An arginine sits between two cysteines in a loop of the target, a DUF7455 domain-containing protein from Micromonosporaceae. That loop and a nearby helical surface bearing histidines, a tyrosine and another arginine form the site for the nanobody (VHH) examined here. All structures and binding effects described are computed predictions, and none has been measured.

Target sequence: MTTLLSPEIDTVGELTDRCDRCGAAAKLEVELASGGDLAFCGHHANRYDADIRRIGRKIRIEEGFGWAGK

Starting nanobody: EVQLVESGGGVVQPGGSLRLSCAASGFTIRDHEMSWVRQAPGKGPEWVSSIMEYDGDTLYADSVKGRFTISRDNSKNTLYLQMNSLRPEDTALYYCARDSGDIENFGEDVSSQGTLVTVSS

In silico complex, binder last:
């Protein structure tokens, strides 16, 4: 099994989920390598950017949101 | 049991000020990131401001920077939002939220029910 994976990061139109931390409208969604999904508003996406990159398999960013690390 | 109870909402004229309070019980607010979120009628909820655990660093949405101030009083276990220079577009239900810090644990986060702020002539 190839051991090094980086998350796939895509920009998409509008997201409809709510931030799992505070309930605000999400700006980022992540599919977890362990299975399942999380969603984050802009603030929490930036707060947890390192963790999201570590645990995420696929990341979808709402168009126009400036995620920290870009 | 963990609870967040907010107060201080009401009707105010444009340019006016209000101070919201969010009293916490069942946990120590200093140990957690605390946030204010608002939801205007017919719109999705919008993150407003946060104060970080322990060091108390503050962060604001661009739409409120310079007008709103988040703070906490650890001796009263209470979170505050001072809202100045209020505008009609600040009209919303405001609630406070606790972040558990565990990114993979959905069931640990807590929010209050909300207090209505109406800014109108």
């Amino acid at each position: 099994m190839t051991t090094l994976l980086s998350p796939e990061i895509d920009t998409v139109g509008e997201l409809t989920d709510r931030c799992d931390r505070c309930g605000a409208a999400a700006k980022l969604e992540v599919e977890l390598a362990s299975g399942g999904d999380l969603a984050f508003c802009g603030h929490h996406a930036n707060r947890y950017d390192a963790d999201i990159r570590r645990i995420g398999r696929k990341i979808r960013i709402e168009e126009g949101f400036g995620w920290a690390g870009k | 049991e963990v609870q967040l109870v907010e107060s201080g909402g009401g009707v105010v004229q444009p340019g006016g000020s209000l101070r919201l309070s969010c009293a916490a019980s069942g946990f120590t607010i200093r140990d957690h990131e605390m946030s204010w979120v608002r939801q205007a009628p017919g719109k999705g909820p919008e993150w407003v401001s946060s104060i970080m655990e322990y060091d108390g660093d503050t962060l604001y949405a661009d739409s409120v920077k310079g007008r709103f101030t988040i703070s906490r009083d650890n001796s009263k276990n209470t979170l505050y939002l001072q809202m100045n220079s209020l505008r009609p577009e600040d009209t919303a239900l405001y609630y406070c939220a606790r972040d558990s810090g565990d990114i993979e644990n959905f069931g640990e986060d807590v929010s209050s029910q909300g207090t209505l702020v109406t800014v109108s002539s």

Numbering runs sequentially along each chain and follows no antibody scheme. Every mutation is in the binder, and each step is compared with the reference, the best design up to that point.

What happens when Glu33Tyr and Asp99Ile are made together? The binder's Glu33 hydrogen-bonds to target His43 and His44 and forms a salt bridge with Arg47. Its Asp99 pairs with target Arg21 and Arg47 and hydrogen-bonds to His44 and Tyr48.

Prediction: The variant ranks worse and has no reliable pose. Removing acids from beside the target's arginines is a likely cause, although this step cannot separate the two mutations.

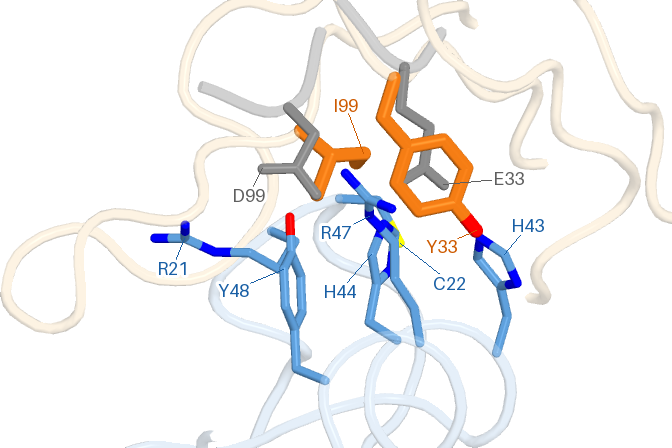
Glu33Tyr and Asp99Ile laid onto the reference pose, with old side chains in gray, new ones in orange, and target Arg21, His43, His44, Arg47 and Tyr48 among the residues in blue. Throughout, dashed lines are the polar contacts of just the one model drawn; the description keeps to bonds found in a majority of the models.

How does Ser50Glu fare? The binder's serine rests against target His43 and hydrogen-bonds to it.

Prediction: Affinity is predicted to be lower, and the binder's placement becomes uncertain. Glutamate can also accept a hydrogen bond, but it may be too long for a partner that serine already reaches.

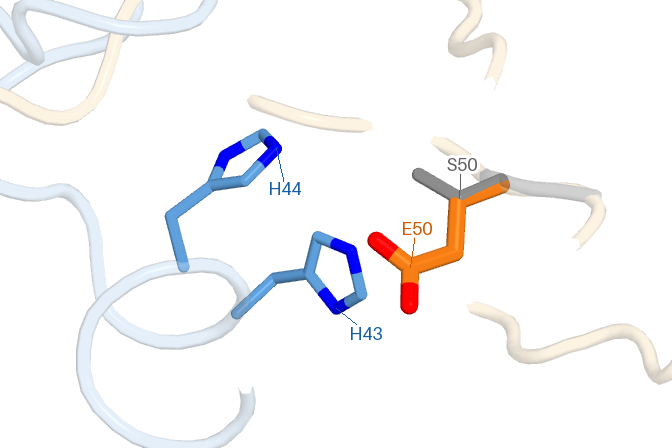
Ser50Glu laid onto the reference pose, beside target His43 and His44.

What follows from Asp102Ser with Asn105Tyr? Binder Asp102 hydrogen-bonds through its backbone to target Arg21, which the binder's Asn105 only grazes.

Prediction: The ranking is essentially unchanged, and neither mutation is kept. Serine makes the same backbone bond, and tyrosine stays as peripheral as asparagine. A main-chain contact can plausibly survive a change of side chain.

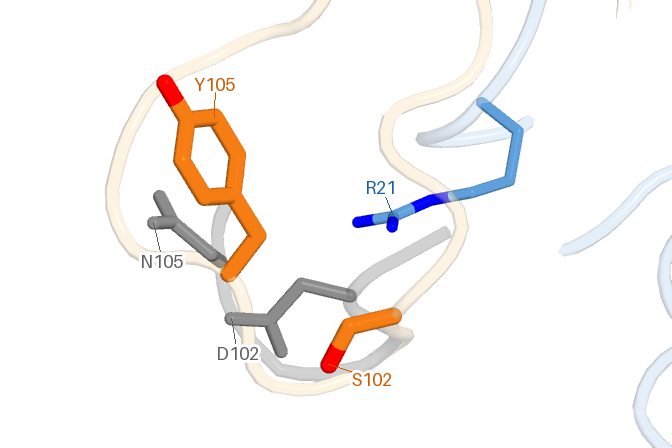
Asp102Ser and Asn105Tyr near target Arg21.

What does Glu33Thr do? The glutamate it replaces links the binder to target His43, His44 and Arg47.

Prediction: This design is inferior by the score, with no dependable pose. Threonine is polar, but it probably lacks both the reach to span the histidines and the charge to attract the arginine.

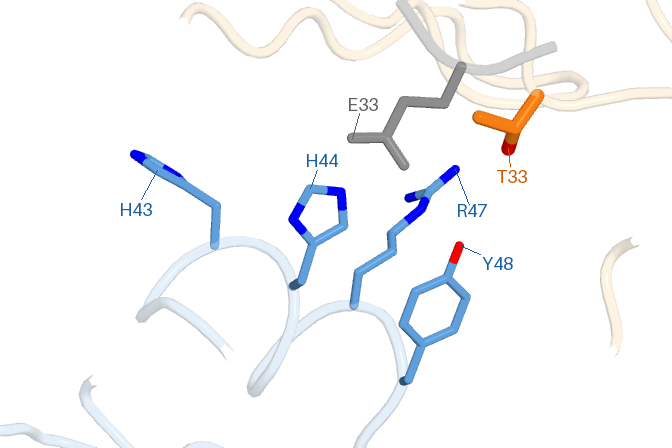
Glu33Thr with target His43, His44, Arg47 and Tyr48.

How does Ser100Asp compare? In the reference, this serine makes only glancing contact with target Arg21.

Prediction: The variant is predicted to bind more tightly and becomes the reference. The new aspartate forms a salt bridge with target Arg21. The gain likely comes from placing a negative charge where a positive one is already within reach.

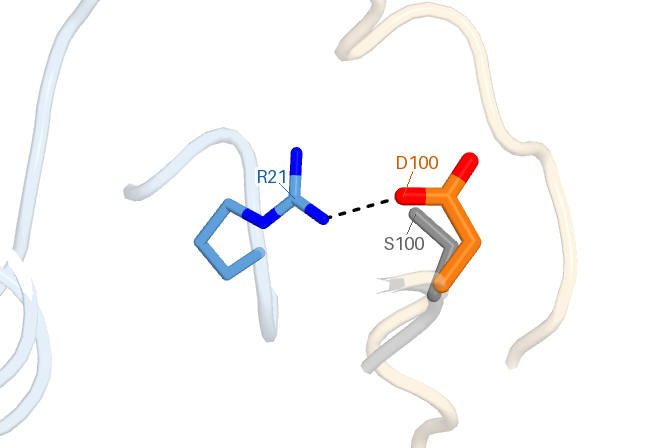
Ser100Asp beside target Arg21.

What is the effect of Asp99Trp next door? The aspartate lies against target Arg21, forms salt bridges with it and Arg47, and hydrogen-bonds to Tyr48.

Prediction: The predicted effect is strongly negative, and no trustworthy pose emerges. A bulky, neutral indole presumably suits the space between two arginines much less well than a compact carboxylate.

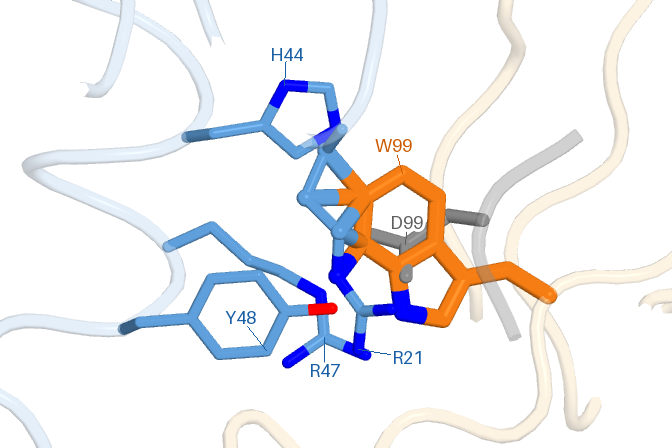
Asp99Trp among target Arg21, His44, Arg47 and Tyr48.

Where does Glu33Ser rank? In the current reference, the glutamate hydrogen-bonds to target His43 and His44, lies against His44 and Arg47, and pairs with the arginine's charge.

Prediction: It ranks far worse, and the complex cannot be modelled with confidence. A short hydroxyl side chain seems unable to replace a carboxylate that serves several partners.

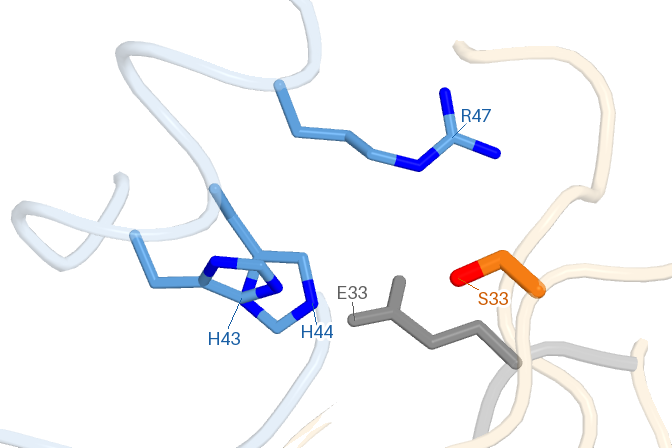
Glu33Ser with target His43, His44 and Arg47.

And what of Glu33Asn? An amide now replaces the acid that engages target His43, His44 and Arg47.

Prediction: Predicted affinity is much lower, again without a settled pose. Asparagine can both donate and accept hydrogen bonds, so the result suggests that this position needs glutamate's charge, its length, or both.

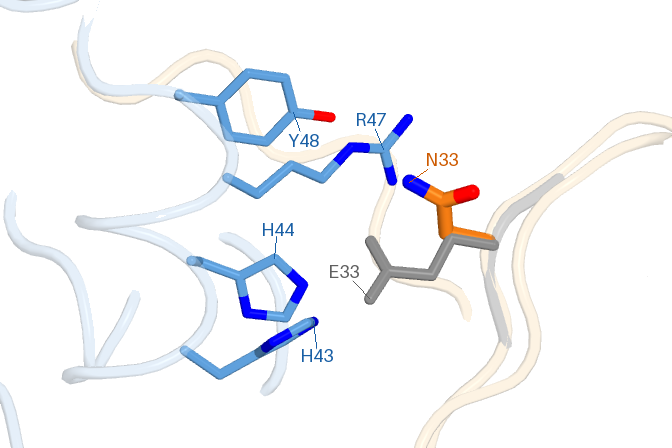
Glu33Asn laid onto the reference pose, near target His43, His44, Arg47 and Tyr48.

What comes of Gly101Ile? The binder's glycine only brushes target Arg21 and Tyr48.

Prediction: The variant is far inferior by the score and cannot be placed reliably. Such faint contacts do not explain the loss. A branched side chain may crowd the interface, or the binder's loop may need a backbone shape that glycine adopts most easily.

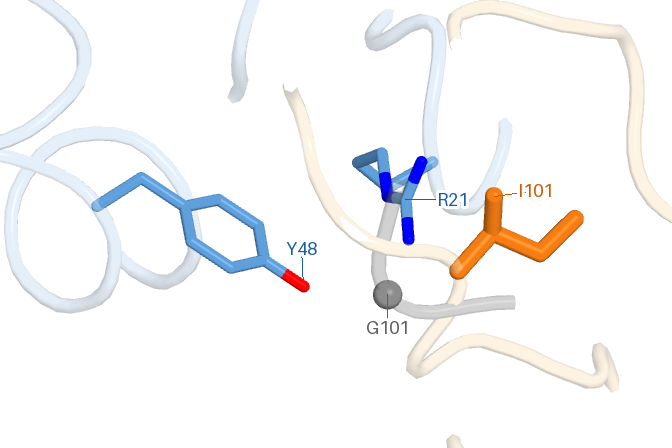
Gly101Ile near target Arg21 and Tyr48.

How does the design respond to Asp99Glu? The aspartate contacts target Arg21, Arg47 and Tyr48, and glutamate carries the same charge one methylene farther out.

Prediction: The design is predicted to bind much more weakly, and its pose is uncertain. Charge alone appears insufficient here. Together with the tryptophan result, this points to a site that depends on aspartate's size and geometry.

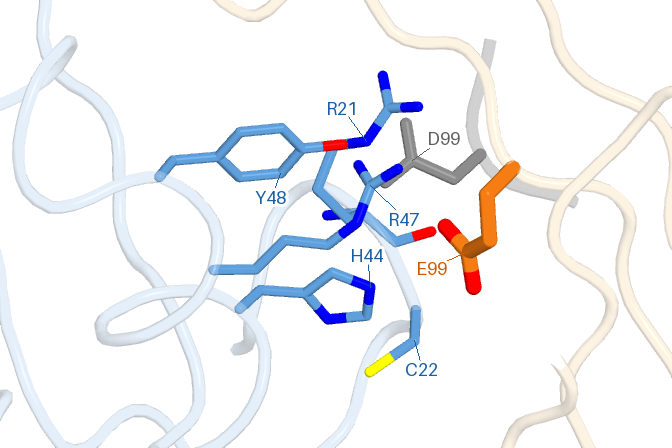
Asp99Glu among target Arg21, Cys22, His44, Arg47 and Tyr48.

What does Ser50Ile change? The serine touches target His43 and shares a hydrogen bond with it.

Prediction: The mutation has a large negative predicted effect and leaves no credible pose. Isoleucine has no hydroxyl and, like the glutamate tried earlier, is larger than serine, so limited room could account for both results.

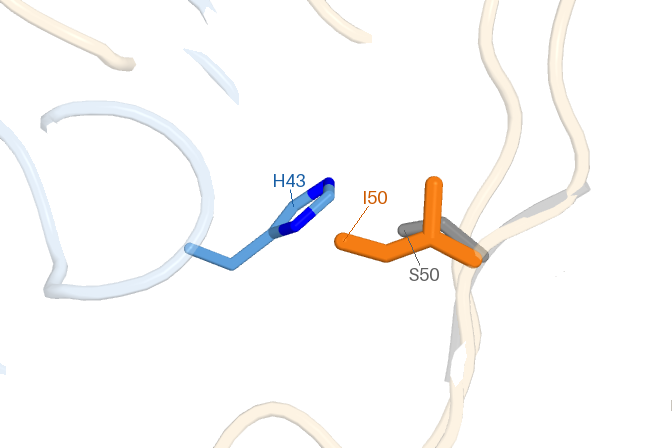
Ser50Ile laid onto the reference pose, beside target His43.

How does Glu53Tyr turn out? This binder glutamate forms a salt bridge with target Arg47.

Prediction: The variant ranks far worse, with its position on the target unresolved. An aromatic ring can stack against arginine, but here that possibility apparently does not make up for the lost charge pairing.

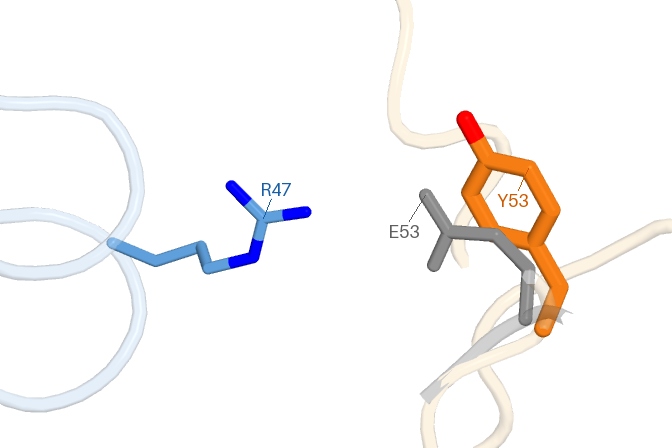
Glu53Tyr beside target Arg47.

What happens with Arg98Leu and Gly101Met combined? Both original residues lightly touch target Arg21, and the glycine also skims target Tyr48.

Prediction: Computed affinity is far lower, and no firm pose is found. Methionine may disturb the binder's loop, or the lost arginine may help support it. Neither the sparse contacts nor this paired step can settle the cause.

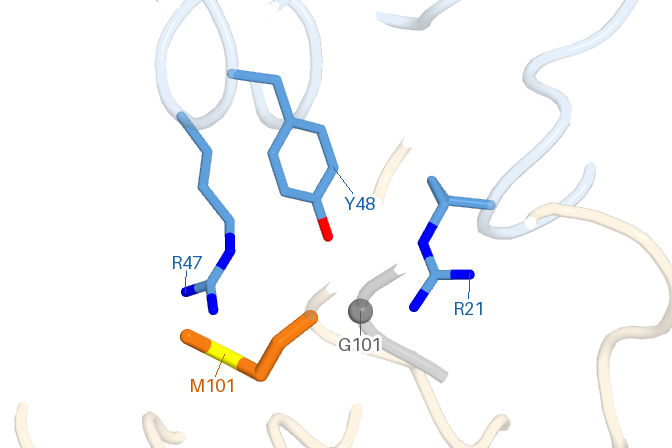
Gly101Met near target Arg21, Arg47 and Tyr48.

What is the result of Phe106Met? The binder's phenylalanine sits against Leu38 on a strand of the target.

Prediction: This design is far superior by the score and becomes the reference. Methionine makes only light contact with target Asp20, Asp37 and Leu38, while binder Tyr95 gains a hydrogen bond to the backbone of target Cys22. The local contacts hardly explain so large a gain, but a flexible chain in place of a rigid ring may let the surrounding interface settle.

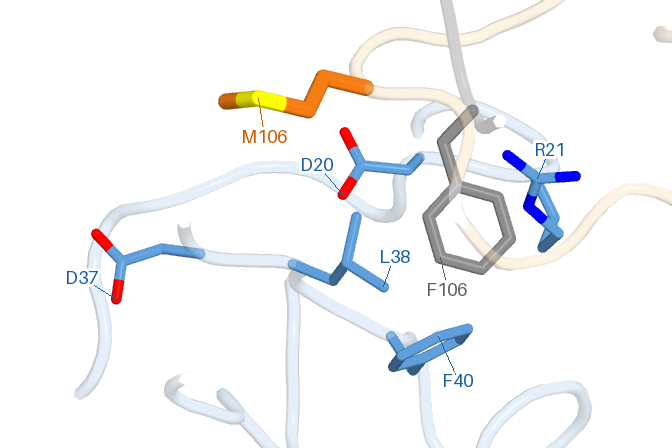
Phe106Met with target Asp20, Arg21, Asp37, Leu38 and Phe40.

How does Glu33Trp fare on this background? The glutamate still hydrogen-bonds to target His43 and His44 and pairs with Arg47.

Prediction: Much weaker binding is predicted, with no convincing pose. Large and small replacements have now both lost ground, which suggests that the missing carboxylate is their shared problem.

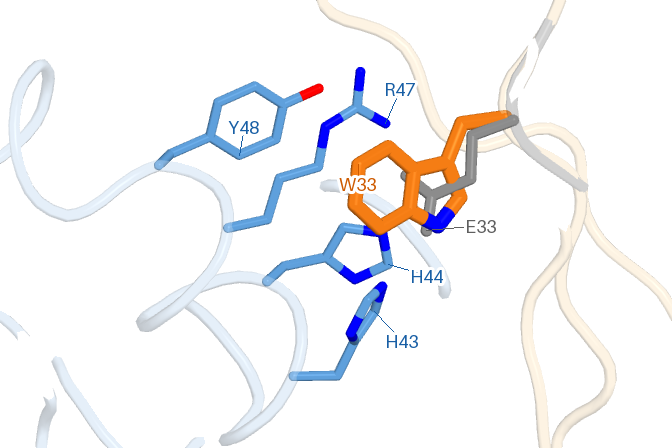
Glu33Trp laid onto the reference pose, near target His43, His44, Arg47 and Tyr48.

What does Ser35Arg bring? The serine is only just in contact with target Cys22 and His44.

Prediction: The variant ranks far worse and lacks a well-defined pose. The serine's contacts offer little explanation, but arginine may be too large for the space, and it would add positive charge near the target's own arginines.

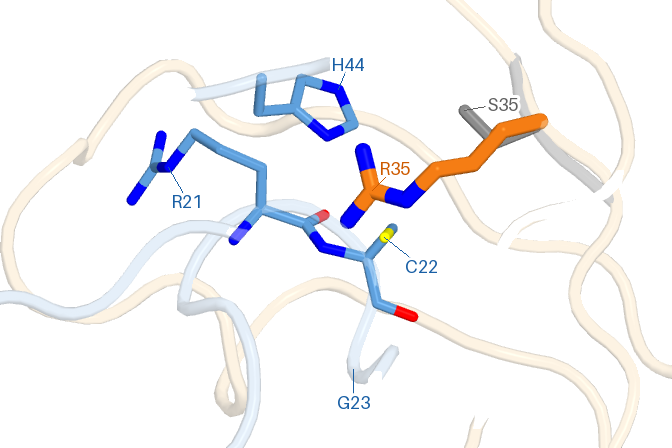
Ser35Arg laid onto the reference pose, near target Arg21, Cys22, Gly23 and His44.

Where does His32Tyr with Met106Lys land? Binder His32 has no persistent contact with the target, and the methionine grazes target Asp20, Asp37 and Leu38.

Prediction: Predicted affinity is higher, and both mutations enter the reference. Lysine lies along target Asp20 and Leu38, forms a salt bridge with Asp20, and hydrogen-bonds to the backbone of Asp37. The new tyrosine makes no lasting target contact. Lysine, with its hydrocarbon stem and charged tip, is thus the likelier contributor, but no variant isolates it.

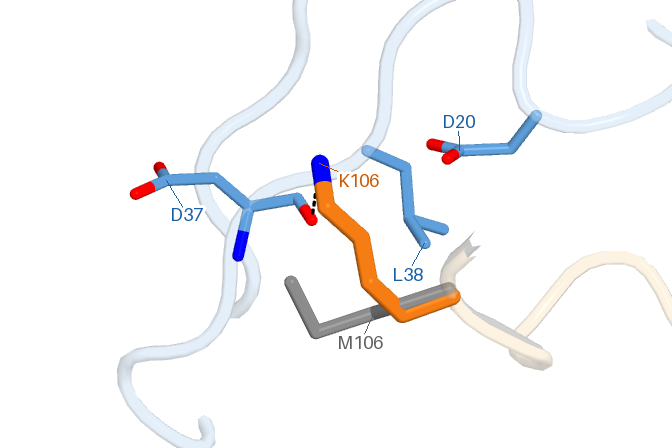
Met106Lys with target Asp20, Asp37 and Leu38.

What do Ser50Thr and Gly101Leu do together? The serine hydrogen-bonds to target His43, while the glycine lies at the fringe of target Arg21 and Tyr48.

Prediction: The pair is far inferior by the score. Threonine only brushes target His43 and His44, without the hydrogen bond, and leucine scarcely reaches target Arg21. Binder Glu104 gains a salt bridge with target Arg54. However, binder Glu33 and Trp47 lose their packing against target His44 and Cys41, respectively, and binder Tyr95 loses its bond to the target's Cys22 backbone. Added bulk at either position may shift the whole interface.

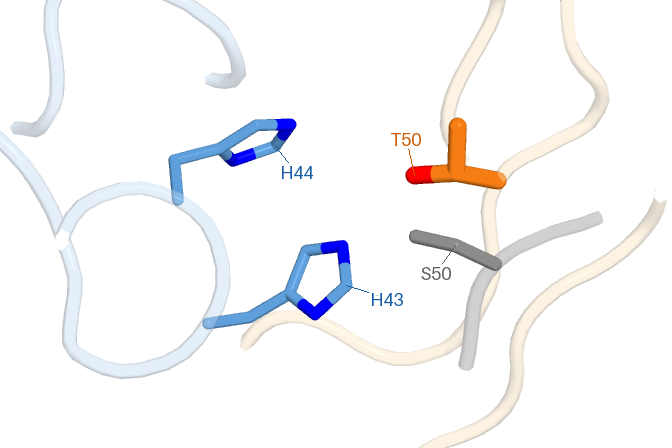
Ser50Thr beside target His43 and His44.

How does Ser50Ile perform alongside Glu53Phe? The original residues supply a hydrogen bond to target His43 and a salt bridge to target Arg47, respectively.

Prediction: The variant is predicted to bind far more weakly, and its pose is unreliable. Neither hydrophobic side chain can make the polar contact it replaces, a likely cause that agrees with the earlier single mutations at both positions.

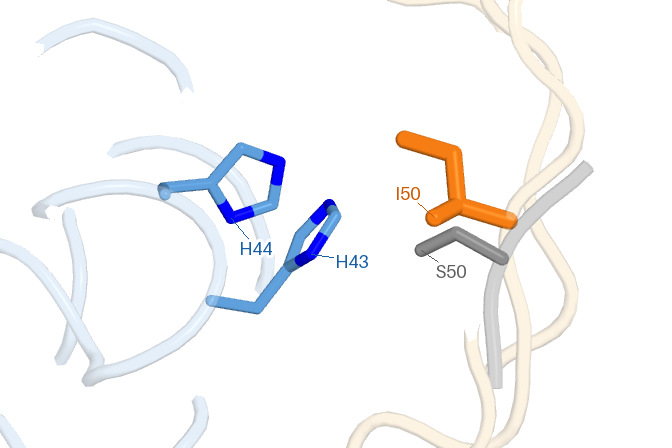
Ser50Ile beside target His43 and His44.

The best design overall carries His32Tyr, Ser100Asp and Phe106Lys, the last reached by way of methionine. It ranks far better than the start, and its interface is predicted with confidence.

Final nanobody: EVQLVESGGGVVQPGGSLRLSCAASGFTIRDYEMSWVRQAPGKGPEWVSSIMEYDGDTLYADSVKGRFTISRDNSKNTLYLQMNSLRPEDTALYYCARDDGDIENKGEDVSSQGTLVTVSS

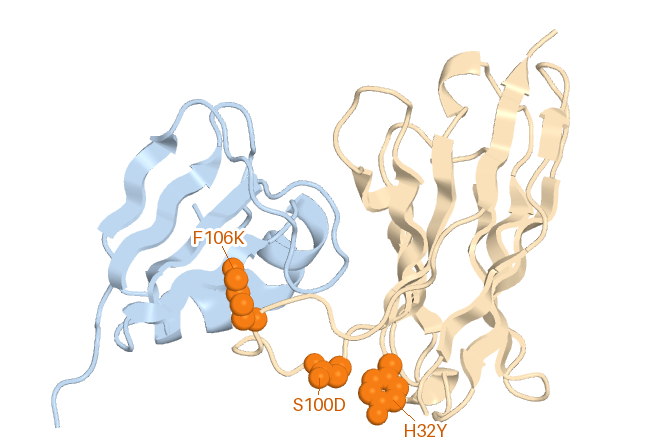
The whole final complex, with the target in pale blue, the binder in pale orange, and side chains that differ from the start as orange spheres.

Against this target, the predictions favor precisely placed acids facing its Arg21 and Arg47. On the binder, that means glutamate at 33, which also engages target His43 and His44, glutamate at 53, aspartate at 99 between the arginines, and aspartate at 100. They also favor keeping the binder's Ser35, Ser50 and Gly101 small. At binder position 106, methionine ranks far above phenylalanine, and lysine, tested only with Tyr32, adds a salt bridge to target Asp20.

Around these positions, binder Val37, Pro45, Tyr95 and Ala97 meet the target's cysteine-bearing loop, binder Trp47 rests against target Cys41 and His43, and binder Ile103 covers target Phe40, Tyr48 and Ile55. These contacts appear in the model, though no step varies them. The predictions argue against neutralizing the acids at binder positions 33, 53 and 99, lengthening the one at 99, or adding bulk at 35, 50 and 101.